The target is bacterial V-type ATP synthase subunit D, with the sequence: MAEIKFTKNELRAQEKKLGQLKKYLPTLQLKKAMLQAEIYEARLEIDHCEKELQKQRGKAEEFSPLLSARLSLNLKDVARIDKVEKRYDNIAGVEVPYFESISFHKVEYGLFDTPAWVDAAVILLRKLAEGKVRVMVAEEKKGALEEELRMVSIRVNLFEKILIPRAQGNIKKIKVFLGDQELAAVSRAKVAKQKIEQKKTQLAT

The starting minibinder is: QLTLDELEKKFGEQLSFVKKYLKEYEKLEKKEDDDDDDDDDDDKKIAKKKKRKKLRRIVALFFLLVDKIFDALMEEEEEQ

All structures and binding changes here are computed predictions, not laboratory measurements.

What is the expected affinity change for the binder mutation E8K?

A decrease. E8, in the binder's first helix, hydrogen-bonds to the target's Q20 and rests against it. The lysine design cannot be placed reliably, but repulsion from the target's nearby K16 is a plausible cause. The starting binder remains the parent sequence.

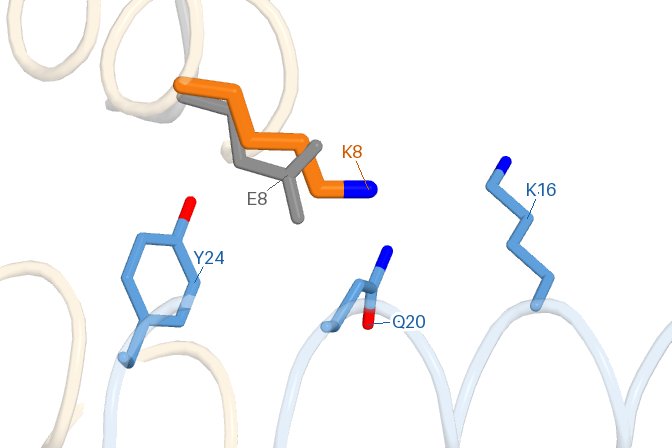
E8K with target K16, Q20 and Y24, showing the old side chain in gray, the new in orange and target residues in blue. The close-ups each come from a single predicted structure, whose polar contacts are dashed; some don't hold up in repeat predictions, and the text doesn't count them.

What is the call on Y25F: keep, cut, or indifferent?

Indifferent; predicted binding is flat, and the parent sequence stays. First-helix Y25 touches target M34 and hydrogen-bonds to target E38. Phenylalanine lacks the hydroxyl and makes no lasting contact, so these interactions appear dispensable here.

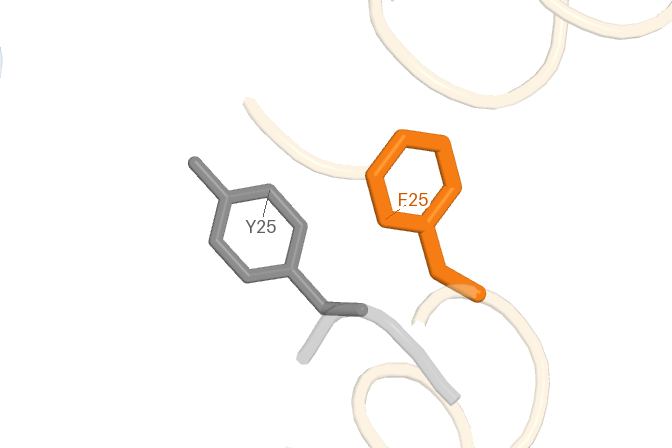
Y25F, with the old binder overlaid on the new pose and no target residue near enough to draw.

Does the E77A design outperform the parent sequence?

No, it is predicted to underperform and is dropped. E77, late in the second helix, forms salt bridges with target K17 and R166 and lies against target L163. The new pose is uncertain, but alanine cannot pair with those charges, which probably explains the loss.

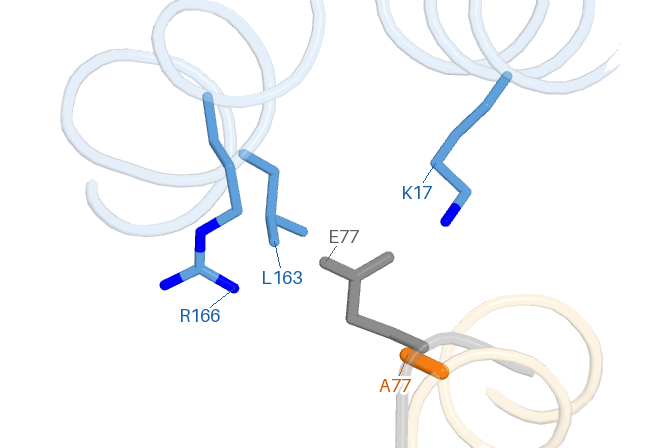
E77A with target K17, L163 and R166.

How would you characterise the outcome of M74Y?

Modelled binding is impaired, so methionine stays. Second-helix M74 leans on target L158. A rigid, bulky ring may fit that spot less well than a flexible chain, although no dependable pose confirms this.

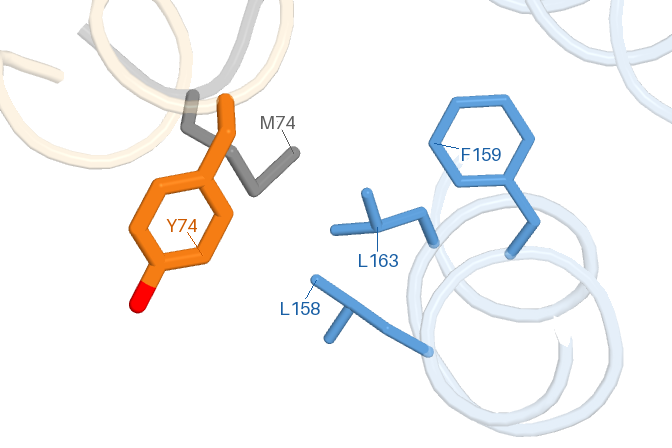
M74Y with target L158, F159 and L163.

Would A60Y+F70D be a step backward?

Yes, predicted binding worsens greatly, and both are discarded. In the second helix, A60 touches target N90, while F70 lies against target R155, L158 and F159. The design has no trustworthy pose. Placing a charge in a largely hydrophobic patch could be costly, as could crowding at position 60, and the effects cannot be separated.

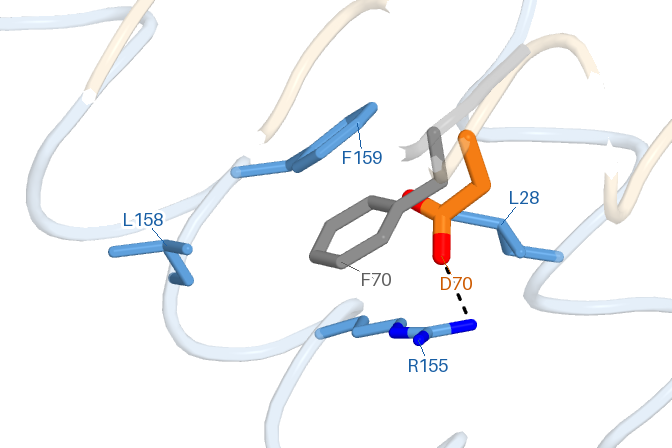
F70D with target L28, R155, L158 and F159.

What affinity change is expected from D5H?

None to speak of, so the parent sequence stands. First-helix D5 only grazes target K16, and histidine finds no consistent partner. Elsewhere, binder E8 gains a hydrogen bond to target Y24 while binder Q80 loses one to target K17, changes that may offset each other.

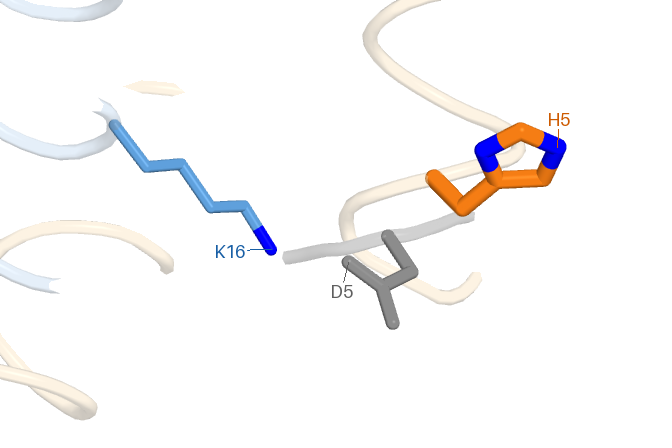
D5H with target K16.

Is F63G+V66N one to keep, cut, or shrug at?

Cut; computed binding worsens. In the second helix, F63 nestles among target T27, L30, K31, M34 and A92, and V66 meets target T27 and L28. Glycine removes the ring and can loosen a helix, while asparagine makes a nonpolar contact polar. Either could be responsible, and the resulting pose is unresolved.

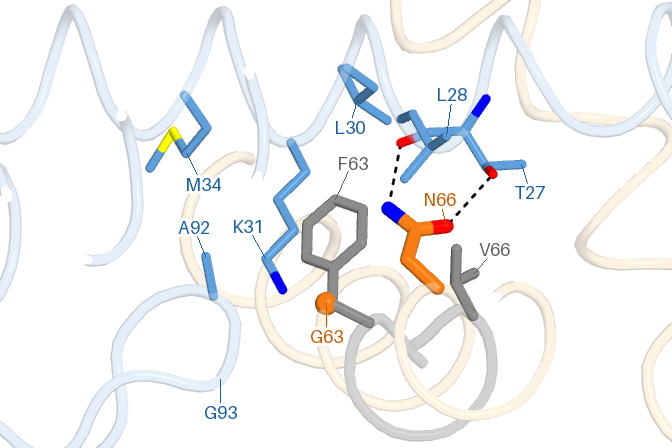
F63G+V66N with target T27, L28, L30, K31, M34 and A92.

Does I69P bind better than the parent sequence?

No, it is predicted to bind worse and is set aside. Second-helix I69 sits against target Y24. Proline lacks the backbone NH needed for helical hydrogen bonding, so it probably distorts this stretch, though its placement is uncertain.

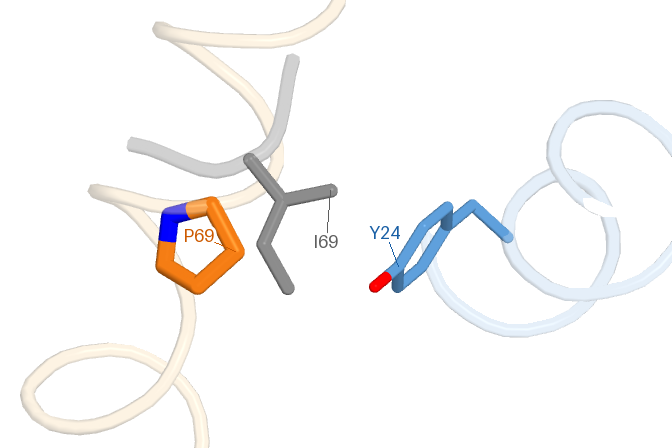
I69P with target Y24.

How would you describe the outcome of R56L?

Predicted binding improves. Second-helix R56 only skims target E38, D89, N90 and Y98, whereas leucine settles against target M34, E38 and I91. Salt bridges also appear between binder R52 and target E41, and between binder R57 and target D89. Closer nonpolar packing may seat the helix so that these charges can pair. This design becomes the parent sequence.

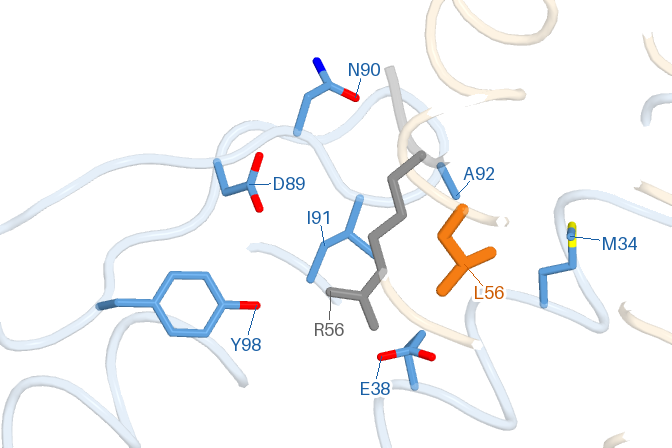
R56L with target M34, E38, D89, N90, I91 and Y98.

Would F11Y set this binder back?

Yes, modelled binding falls sharply, so phenylalanine stays. First-helix F11 contacts target K23, Y24 and T27. Tyrosine adds only a hydroxyl, which might lack room or a partner. Without a reliable pose, the contacts do not explain so large a loss.

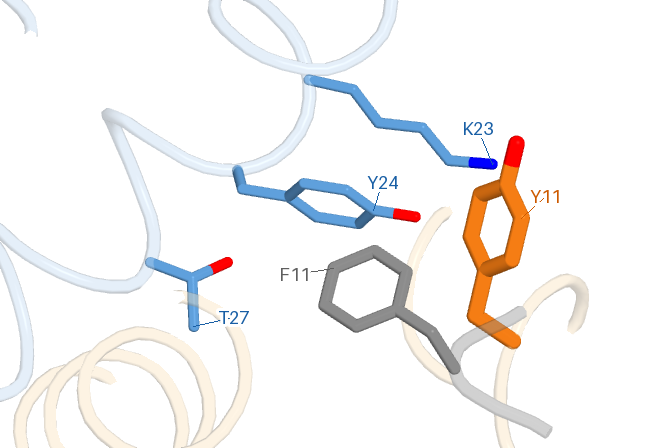
F11Y overlaid on the earlier design's pose, with target K23, Y24 and T27.

What is the expected affinity change for A60I+F63I?

A large decrease, and neither is retained. Binder A60 touches target N90, and binder F63 spans the patch around target K31, M34 and A92. Isoleucine branches close to the backbone, so it may crowd the first site or fail to cover the second. No credible pose emerges, and neither mutation can be blamed individually.

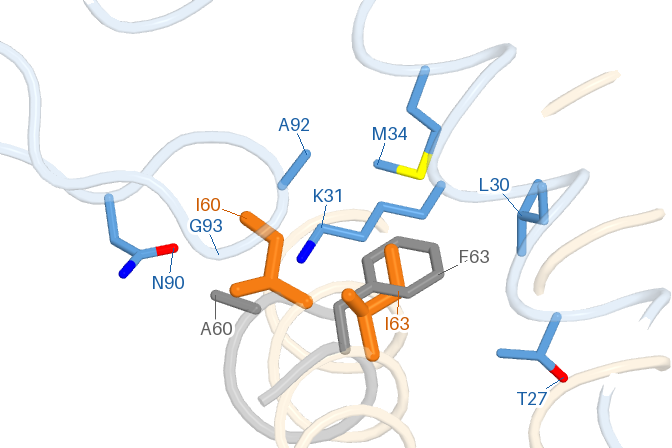
A60I+F63I with target T27, L30, K31, M34, N90 and A92.

What is the call on E8Q+L56P: keep, cut, or indifferent?

Cut; predicted binding worsens. In this parent sequence, binder E8 forms a salt bridge with target K23, which neutral glutamine cannot make. Proline replaces the leucine lying against target M34, E38 and I91 and may bend the second helix. Both are plausible costs, but the new geometry is unclear.

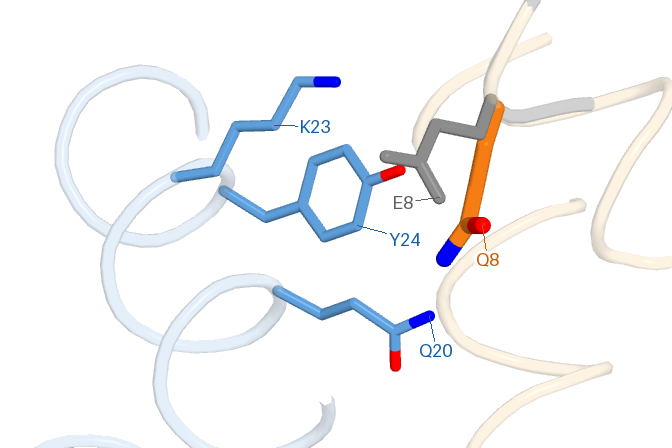
E8Q with target Q20, K23 and Y24.

Does the F11L design outperform the parent sequence?

No, it is predicted to underperform badly and is rejected. Leucine is still hydrophobic but lacks the flat ring that meets target K23, Y24 and T27, and the design has no settled pose. Since tyrosine also fares poorly, the site seems to favor phenylalanine's particular shape.

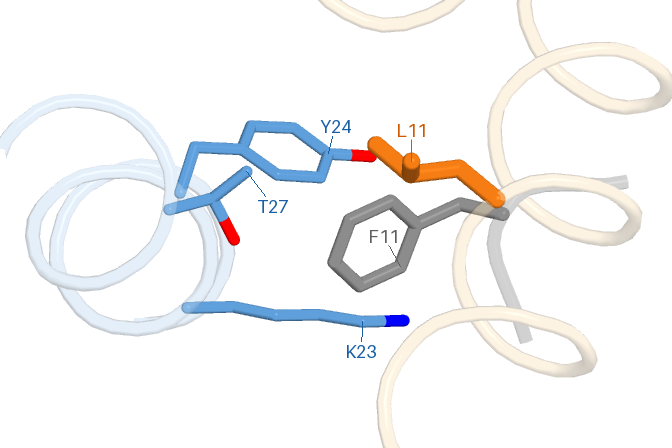
F11L with target K23, Y24 and T27.

How would you characterise the effect of R52E?

Computed binding is severely impaired, so arginine stays. Second-helix R52 forms salt bridges with target E38 and E41. Although the new design cannot be positioned with confidence, reversing the charge probably turns attraction into repulsion.

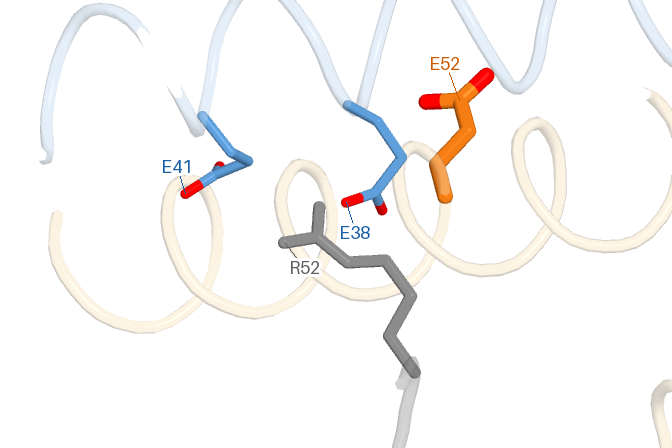
R52E overlaid on the earlier design's pose, with target E38 and E41.

Would E77N be a step backward?

Yes, predicted binding worsens, and glutamate is retained. Its salt bridge to target K17 gives way to a hydrogen bond and packing with the same lysine, and binder R52 loses its bridge to target E41. Together with E77A, this suggests that position 77 benefits from a negative charge.

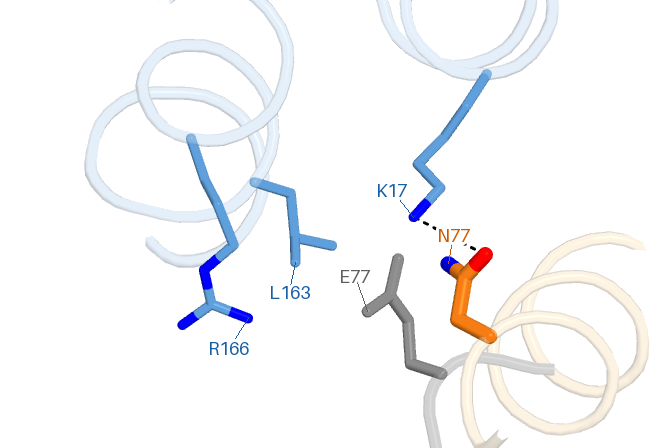
E77N with target K17, L163 and R166.

What affinity change is expected from E8R+V66K?

A large decrease, so the parent sequence stands. Arginine replaces the acidic partner of target K23, and lysine puts a charge where valine meets target T27 and L28. Repulsion and charge burial are both possible, but the pose is doubtful and their shares are unknown.

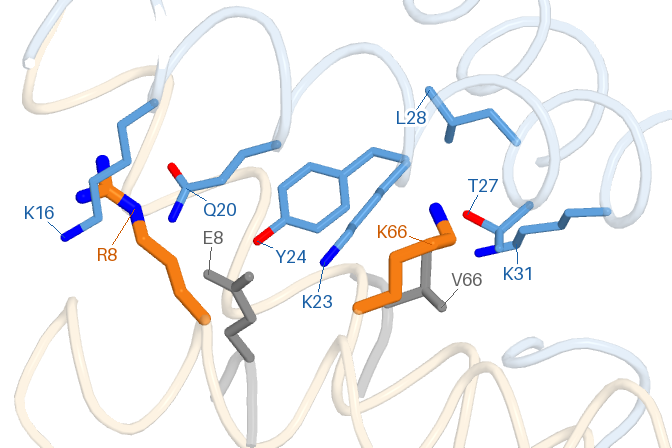
E8R+V66K with target K16, Q20, K23, Y24, T27, L28 and K31.

Is R57Y one to keep, cut, or shrug at?

Cut; modelled binding is far worse. Second-helix R57 forms a salt bridge with D89 on a target strand. The tyrosine design yields no reliable arrangement, but loss of that charge pair is a likely cause.

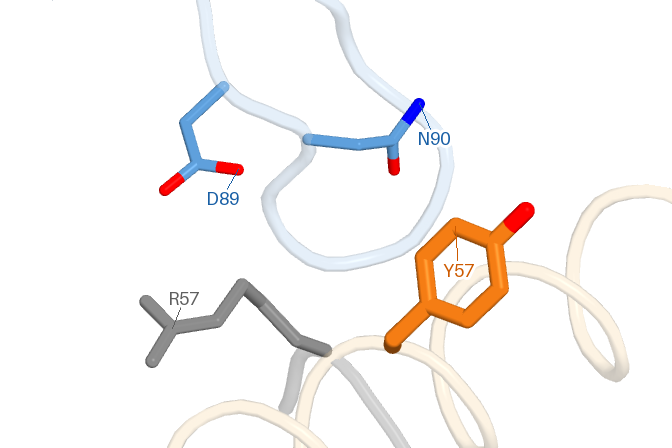
R57Y with target D89 and N90.

Does F63Y+V66L outperform the parent sequence?

Yes, by a wide predicted margin, and both mutations are carried forward. Binder Y63 keeps the ring's contacts with target T27, K31, M34 and A92, gives up target L30, and adds a hydrogen bond to the backbone of target T27. Binder L66 keeps target L28 and trades target T27 for Y24.

In the binder's first helix, Y25 and E26 now touch target L30 and E8 touches target Q20, while F11 loses target T27. The added hydrogen bond and leucine's longer reach may both help, but neither mutation is tested alone.

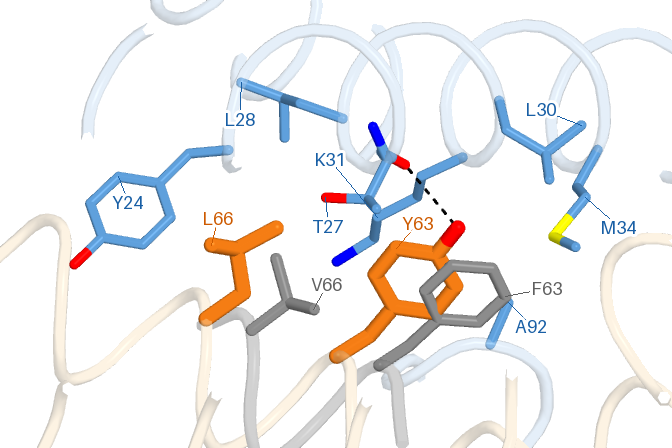
F63Y+V66L with target Y24, T27, L28, L30, K31, M34 and A92.

The best design overall carries R56L+F63Y+V66L, has a confidently modelled interface and is predicted to bind far better than the start: QLTLDELEKKFGEQLSFVKKYLKEYEKLEKKEDDDDDDDDDDDKKIAKKKKRKKLLRIVALFYLLLDKIFDALMEEEEEQ

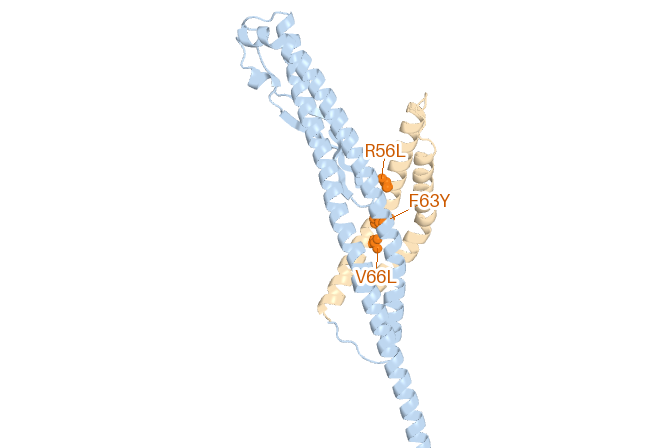
The whole final complex, with the target pale blue, the binder pale orange and side chains that differ from the start as orange spheres.

For this target, the predictions favor a largely hydrophobic face on the binder's second helix. It has leucine at 56 against target M34 and I91, and tyrosine at 63 together with leucine at 66 along the target helix from Y24 to M34. Binder I69 meets target Y24, while binder F70 and M74 cover target L158. On the first helix, position 11 strongly prefers phenylalanine to tyrosine or leucine.

Around that face, the predictions favor complementary charges: arginine at 52 for target E38 and E41, arginine at 57 for target D89, glutamate at 8 for target K23, and glutamate at 77 for target K17 and R166. Binder positions 5 and 25 tolerate the mutations tried.

The predictions argue against reversing or removing those charges, putting proline in the second helix, or placing tyrosine at 74. On the weaker evidence of paired mutations, they also disfavor bulk at 60, loss of the ring at 63, and polar or charged side chains at 66 and 70.